Side-chain substitutions in a minibinder against a DUF1493 family protein

The binder covered a mostly helical surface of a DUF1493 family protein from Marixanthomonas spongiae, where a hydrophobic patch lies among charged side chains and neighboring loops. All structures and binding effects described here were predicted by computation, not measured.

Target sequence: MNMKRDTIFKKIRELIIRERWEYDFVIKESTSLQDDLKIYGDDATDFLTKFCEEFNCKPKDFKFDDYFAPEPSWTDLFRKKKKYKSFTVLDLIKAAEKGTLT

Starting binder sequence: PPSEFFPNTPTGRAKLRAAERLARNSPDPTVRRLARIALRDGLSGLTPEERFYLRKAVFVEMFANQ

This is the structural model for those sequences.
């Protein structure tokens, strides 16, 4: 509970770059994992696994399908469109502060 | 192949143990079936939708305390 928010944010940016790549924009608290960082499908499960390992965080009733599309496929022309809620870096910061991903 | 879904890393071993628990104990019969297929055949036994369904369940199970 004593980790400062600025430290958590710095660690989250480092995790994002380590698991993905260095983006050509500044990662802010408002940055969306899916819309801005293009993290969805299996990439999202992999990223959240690493996040929860690093921050000792547990999913609790986490509505994954509200936030992240499934893995894209060659049949995307036939898939139904769905709108997703935004899950941001701020949401990761809050999860790290609480120890739970909701 | 099984190594892609369950790499020989600490994270991959945790995924493997979670999949084994899900195959035996998940209340969702779909999760039980998909976990058994993944343990037997790896990713090649699952469609992309089935992989995603199972990976979400594995994620939750990995961090369940018991």
């Amino acid at each position: 509970m004593n980790m400062k928010r600025d430290t958590i944010f710095k660690k989250i940016r480092e995790l994002i770059i380590r698991e993905r790549w260095e983006y050509d924009f500044v990662i802010k608290e408002s940055t969306s994992l899916q819309d801005d960082l293009k993290i969805y499908g299996d990439d999202a499960t992999d990223f959240l696994t690493k996040f929860c390992e690093e921050f000792n965080c547990k999913p609790k009733d986490f509505k994954f399908d509200d936030y992240f599309a499934p893995e894209p496929s060659w049949t995307d022309l036939f898939r139904k469109k769905k709108k997703y809620k935004s899950f941001t870096v701020l949401d990761l910061i809050k999860a790290a502060e609480k120890g739970t991903l909701t | 192949p099984p190594s892609e879904f369950f790499p020989n890393t600490p994270t991959g071993r945790a995924k493997l143990r979670a999949a084994e628990r899900l195959a035996r104990n998940s209340p969702d019969p779909t999760v039980r079936r998909l976990a058994r297929i993944a343990l037997r055949d790896g990713l090649s036994g699952l469609t992309p939708e089935e992989r995603f369904y199972l990976r979400k369940a594995v994620f939750v199970e990995m961090f369940a305390n018991q």

The 66-residue binder laid its third helix across this surface, presenting Phe52, Phe59, Met62 and Phe63. From the same helix, Arg55 formed salt bridges with target Asp42 and Asp46, and Lys56 with target Asp65. The first helix contributed Thr11 and Lys15. Each variant was made from the running best, initially the starting design, and compared with it. Substitutions always refer to the binder.

The first variant combined Thr11Arg, Phe52Trp and Asn65Asp, and it ranked worse. Thr11 had hydrogen-bonded to target Lys50 and Glu53, Phe52 had rested against target Gly41, Phe64, Ala69 and Pro70, and Asn65, in the terminal loop, had hydrogen-bonded to target Lys58. The variant could not be placed reliably. Tryptophan may have been too bulky, but the combination did not isolate it.

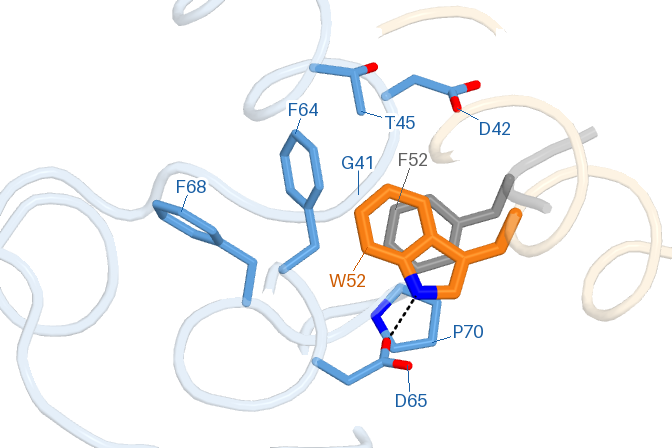
Phe52Trp near target Gly41, Phe64 and Pro70, with the old side chain gray, the new one orange and target residues blue. Dashes in these pictures mark polar contacts in a single prediction; only those that persist from model to model count as bonds in the text.

With Lys56Glu, predicted binding was much weaker. The lysine had lain against target Phe64 while pairing with target Asp65. No dependable pose emerged, but the charge reversal would be expected to turn that attraction into repulsion.

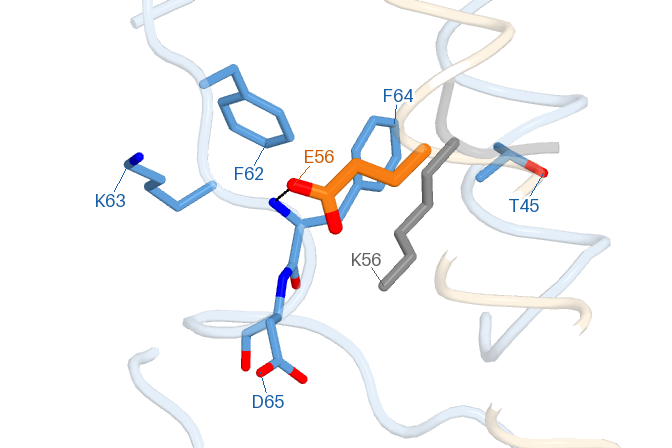
Lys56Glu beside target Phe64 and Asp65.

Phe63Met was computed to be strongly unfavorable. The ring at the end of the third helix had contacted target Thr49, Cys52, Glu53, Lys58 and Pro59, and the variant's position was uncertain. Methionine is also hydrophobic, so the ring's broad, rigid shape probably mattered.

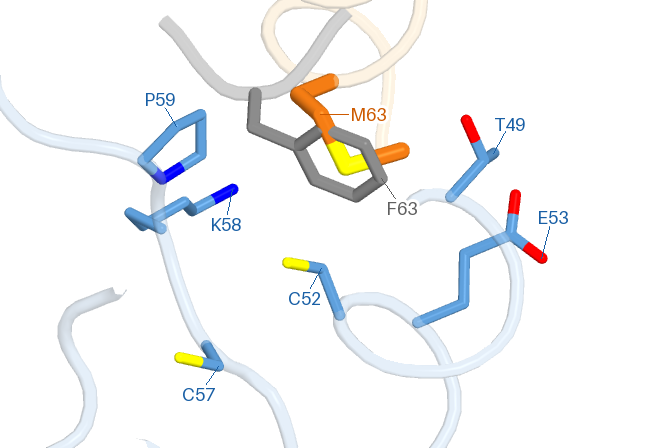
Phe63Met among target Thr49, Cys52, Glu53 and Pro59.

Predicted affinity fell with Phe52Tyr. The tyrosine still touched target Gly41 and Pro70 and gained a hydrogen bond to the backbone of target Phe68, but contact with target Phe64 and Ala69 was lost. The new bond apparently did not repay the lost nonpolar packing.

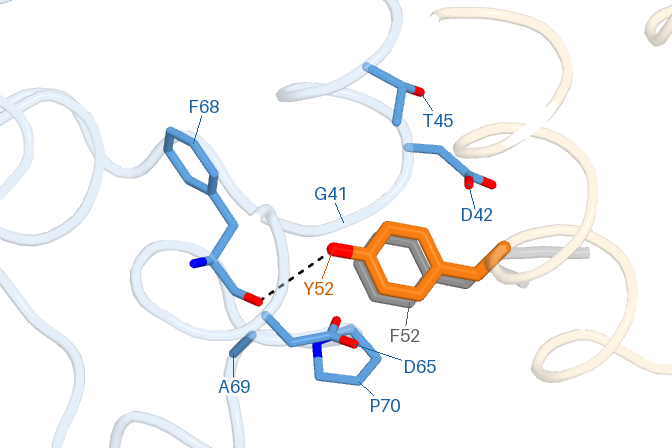
Phe52Tyr near target Gly41, Phe68 and Pro70.

Phe63Gln ranked far worse, and no reliable complex was obtained. A flexible, polar amide was presumably a poor replacement for the ring that had covered target Cys52 and Pro59.

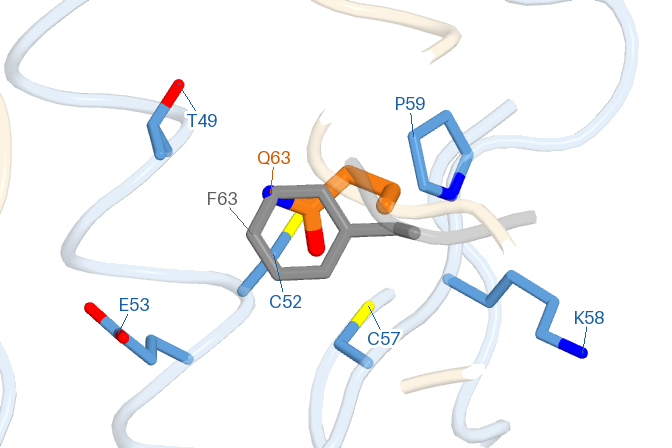
Phe63Gln near target Cys52, Lys58 and Pro59.

Together, Arg55Thr and Phe59Val were predicted to diminish binding greatly. Threonine lacks the charge and reach with which Arg55 had engaged target Asp42 and Asp46. Valine is much smaller than Phe59, which had occupied the patch formed by target Leu48, Thr49, Cys52, Pro59 and Leu101. Either loss could account for the poorly defined pose.

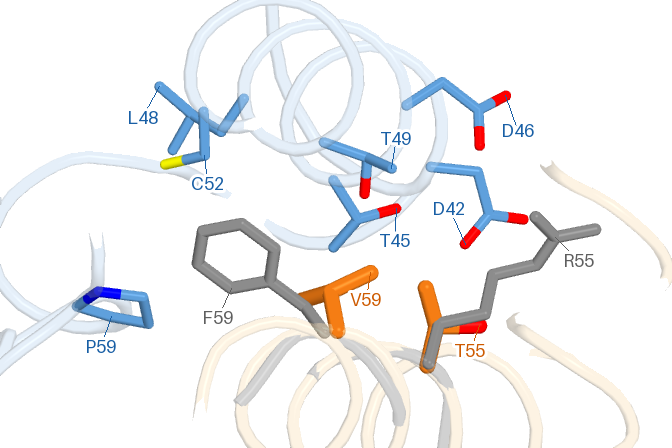
Arg55Thr and Phe59Val, superimposed on the earlier design's pose, near target Asp42, Asp46, Leu48 and Cys52.

The pairing of Thr11Asp with Phe52Glu was computed to be highly unfavorable. Its contacts could not be established, but it put one carboxylate where threonine had bonded to target Glu53 and another where a ring had met target Phe64 and Pro70. Charge repulsion and the cost of burying a charge were both plausible causes.

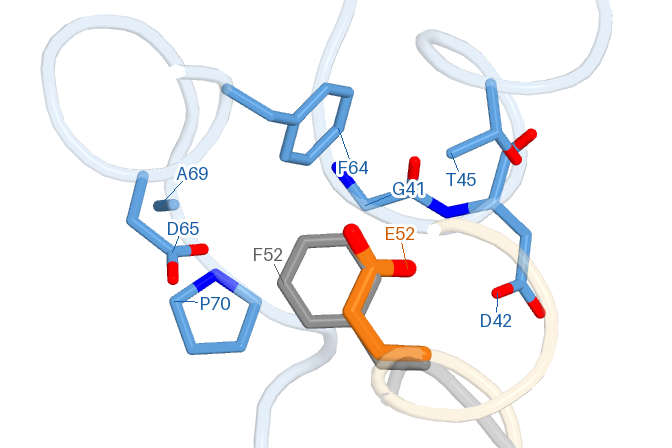
Phe52Glu near target Gly41, Asp42, Phe64 and Pro70.

For Phe52Thr alone, predicted affinity fell sharply, and the binder found no well-defined placement. A short, polar side chain probably could not span the surface between target Gly41, Phe64 and Pro70.

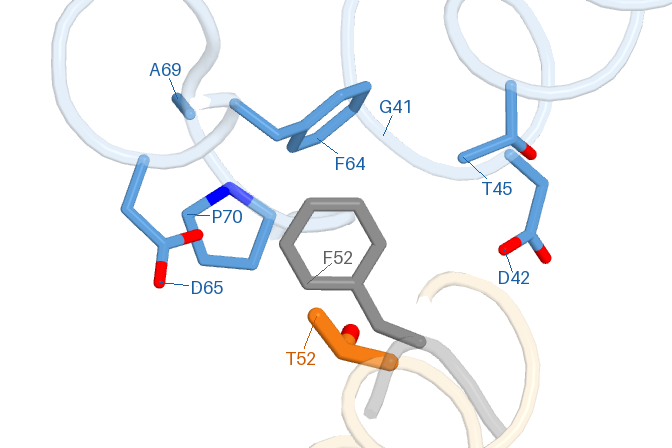
Phe52Thr facing target Gly41, Phe64 and Pro70.

A variant carrying Leu16Arg and Glu20Arg ranked worse. Neither position, both in the first helix, touched the target consistently before or after, so the contacts did not explain the result.

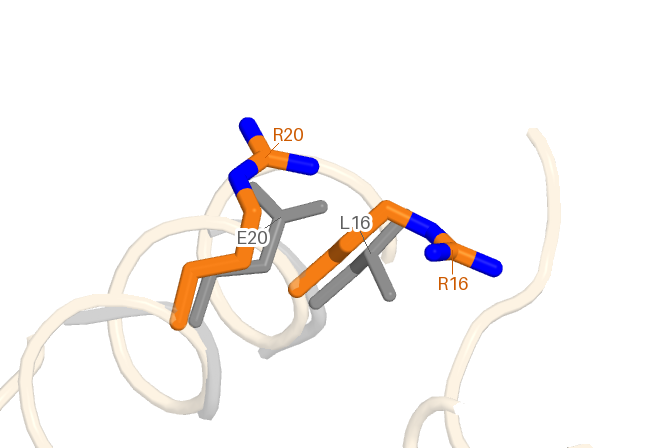
Leu16Arg and Glu20Arg, with no target residue close enough to be drawn.

Predicted binding was far weaker with Phe52Ile, Phe59Glu and Phe63Gln. This set removed the aromatic face of the third helix and directed a charge toward target Leu48 and Leu101. No trustworthy pose resulted. Since Phe63Gln had been very costly alone, the variant said little about its partners.

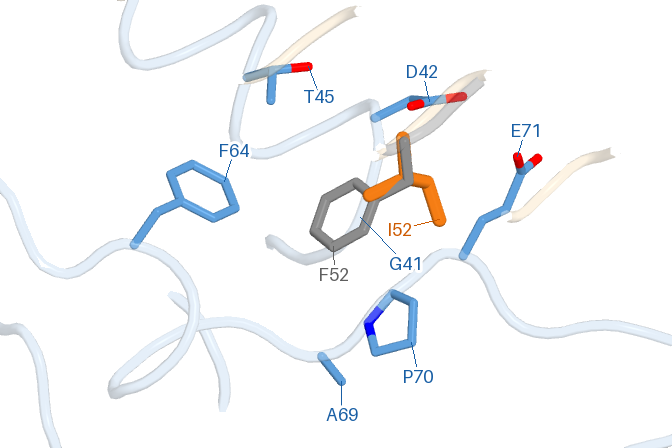
Phe52Ile, overlaid on the earlier design's pose, near target Gly41, Phe64 and Pro70.

The combination of Phe59Ile, Phe63Thr and Asn65Glu also ranked far worse, again without a settled pose. Smaller, branched side chains probably covered target Thr49, Cys52 and Pro59 less well than the rings had. The effect of replacing the asparagine beside target Lys58 could not be separated.

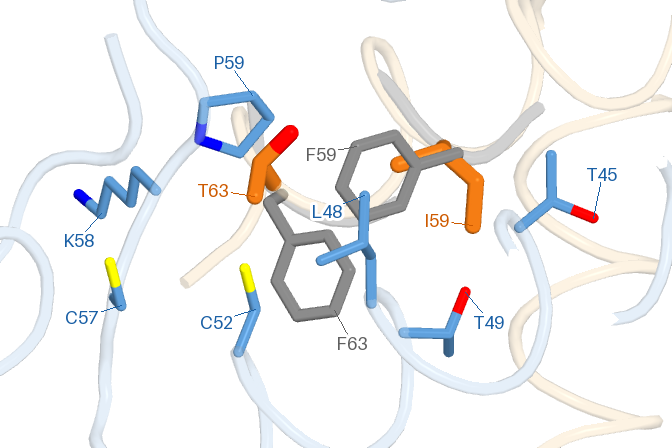
Phe59Ile and Phe63Thr, placed on the earlier design's pose, near target Thr49, Cys52 and Pro59.

Ala14Arg with Asn65Asp was computed to be favorable. Ala14, in the first helix, had made no lasting contact, whereas the longer arginine formed a salt bridge with target Glu53. The binder's new Asp65 lost the hydrogen bond to target Lys58 and found no stable replacement. The salt bridge was the likelier source of the gain, although neither substitution was tested alone. This variant became the running best.

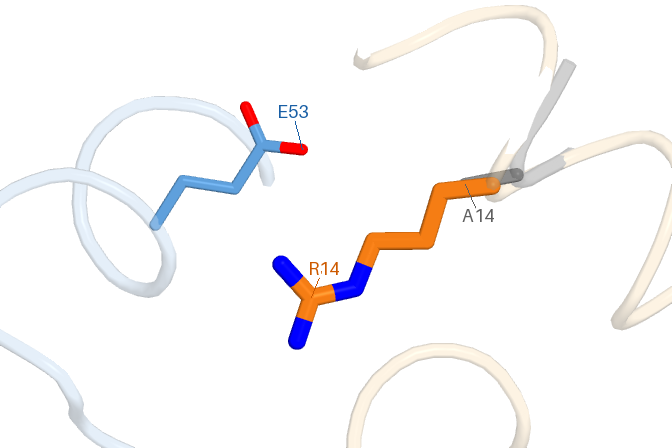
Ala14Arg beside target Glu53.

With Lys56Asp, Phe59Arg and Met62Tyr, predicted affinity fell steeply. The set placed an acid opposite target Asp65, a charge at the hydrophobic patch and a larger ring where methionine had touched target Thr49. The binding geometry was unresolved, and any of these changes might have contributed.

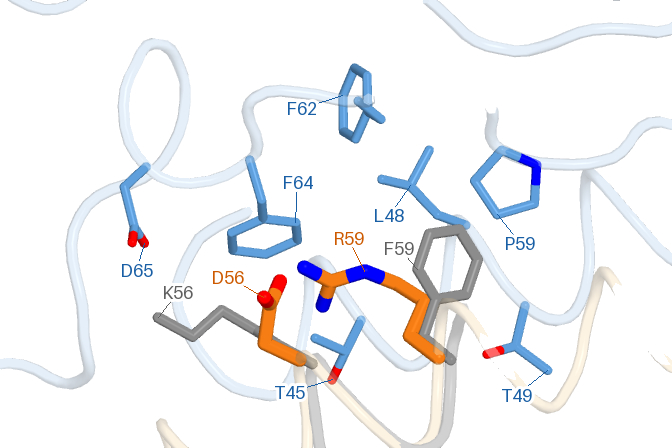
Lys56Asp and Phe59Arg, superimposed on the earlier design's pose, near target Leu48, Phe64 and Asp65.

Lys15Arg was predicted to boost binding. The lysine had formed a salt bridge with target Asp46, while the arginine only grazed target Asp46 and Thr49. It kept a positive charge near an acidic surface, but the contacts offered no clear reason for the gain. The substitution was carried forward.

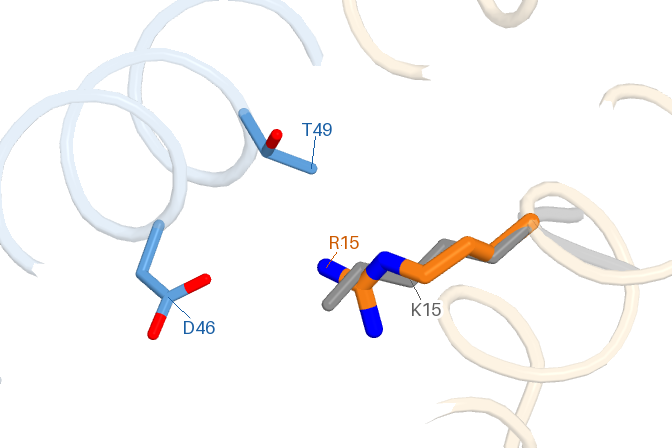
Lys15Arg near target Asp46 and Thr49.

Adding Pro7Gly, Thr11Arg and Glu49Asp gave a variant that ranked better. Arg11 exchanged the threonine's hydrogen bonds for a salt bridge with target Glu53 and lay along target Thr49, Lys50 and Glu53, despite the like charge on that lysine. The binder's Arg15 now also paired with target Asp46. Binder positions 7, in a loop, and 49, in the third helix, had no persistent target contact before or after. The salt bridges offered a plausible explanation, though indirect effects could not be excluded. All three substitutions joined the running best.

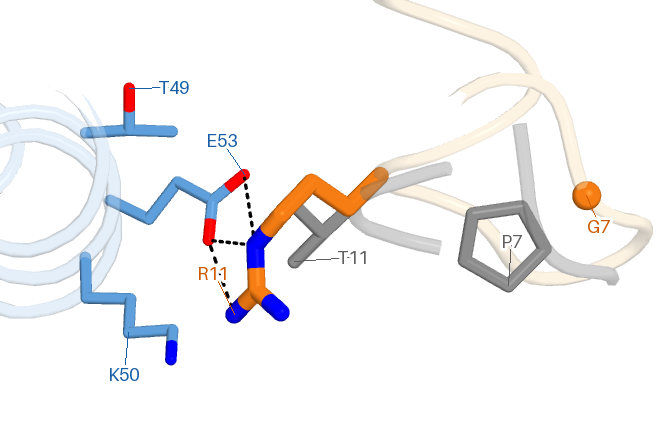
Thr11Arg and Pro7Gly, shown with target Thr49, Lys50 and Glu53.

Phe59Leu was computed to be very unfavorable, and its pose was uncertain. Leucine preserved hydrophobic character, but it may have lacked the reach and flat face needed against target Leu48, Cys52, Pro59 and Leu101.

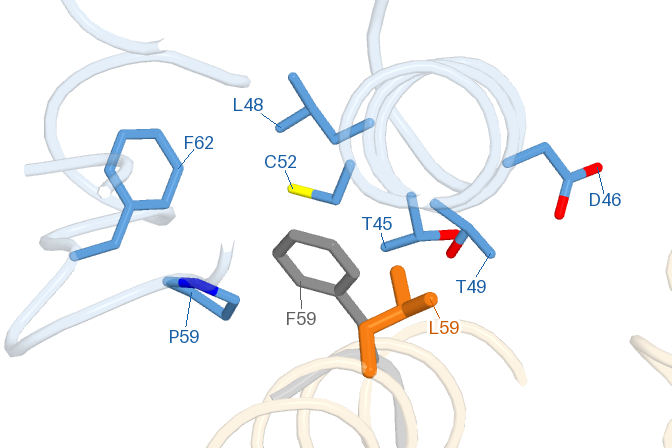
Phe59Leu, overlaid on the earlier design's pose, near target Leu48, Thr49, Cys52 and Pro59.

With Lys56Arg, predicted binding was much weaker. Arginine kept the salt bridge to target Asp65 and the contact with target Phe64, losing only some packing against the aspartate. That small difference hardly explained so large a drop, but positive charge alone was evidently insufficient here.

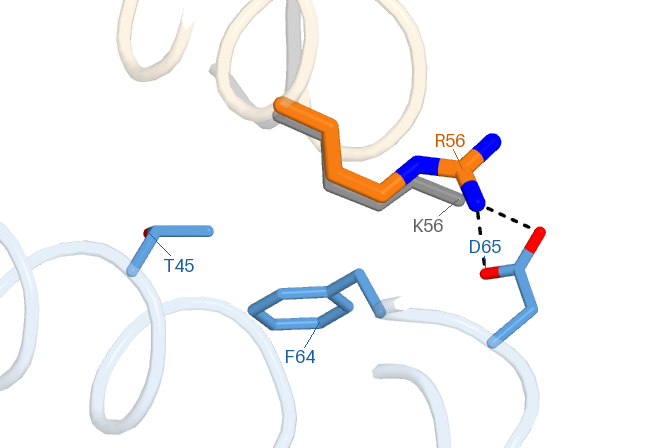
Lys56Arg beside target Phe64 and Asp65.

Phe59Trp ranked far worse. Tryptophan retained the phenylalanine's contacts and also reached target Phe62 and Phe64, while binder Val60 came against target Pro59. However, binder Arg14 lost its salt bridge to target Glu53. The larger ring may have shifted the binder, so that broader contact came with a poorer fit.

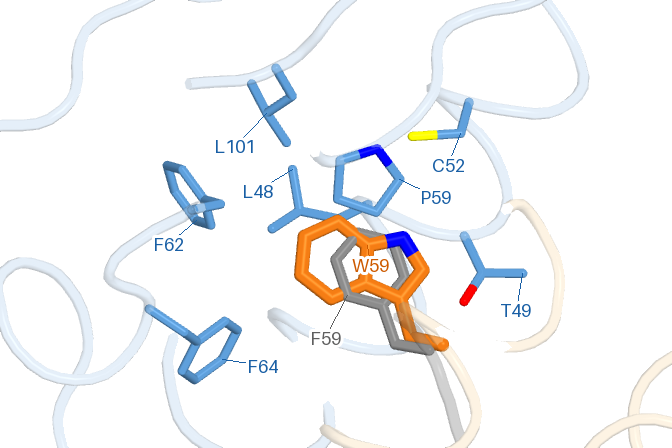
Phe59Trp among target Leu48, Cys52, Phe62, Phe64 and Leu101.

The best design overall carried Pro7Gly, Thr11Arg, Ala14Arg, Lys15Arg, Glu49Asp and Asn65Asp. It ranked far better than the start, and its interface was predicted with confidence. The contacting side chains of the third helix were unchanged, and the backbone of binder Gln66 hydrogen-bonded to target Lys58.

Final binder sequence: PPSEFFGNTPRGRRRLRAAERLARNSPDPTVRRLARIALRDGLSGLTPDERFYLRKAVFVEMFADQ

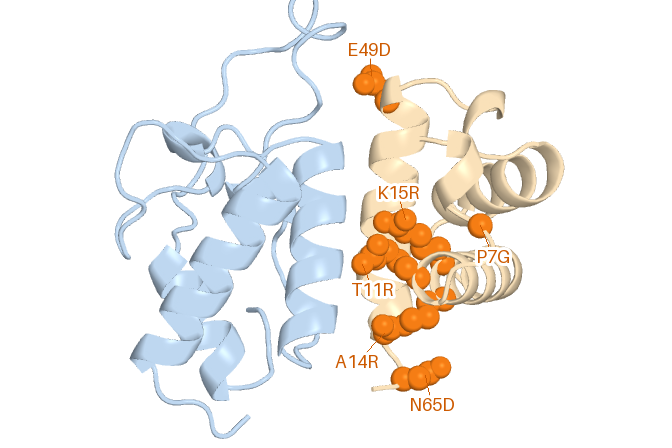
The final complex, with the target pale blue, the binder pale orange and side chains that differ from the start as orange spheres.

Against this target, the predictions favor phenylalanine at binder positions 52, 59 and 63: the first against target Gly41, Phe64 and Pro70, the second on the patch around target Leu48 and Leu101, and the third over target Cys52 and Pro59. They favor lysine specifically at binder position 56, opposite target Asp65. Binder Arg55, facing target Asp42 and Asp46, and Met62, against target Thr49, were retained but never varied alone. The computed gains came with arginines at binder positions 11, 14 and 15, facing target Glu53 and Asp46, although only Lys15Arg was isolated. The predictions argue against smaller, polar or bulkier replacements for the phenylalanines, against acids facing the target's carboxylates, and against assuming that a conservative substitution or an extra contact will help.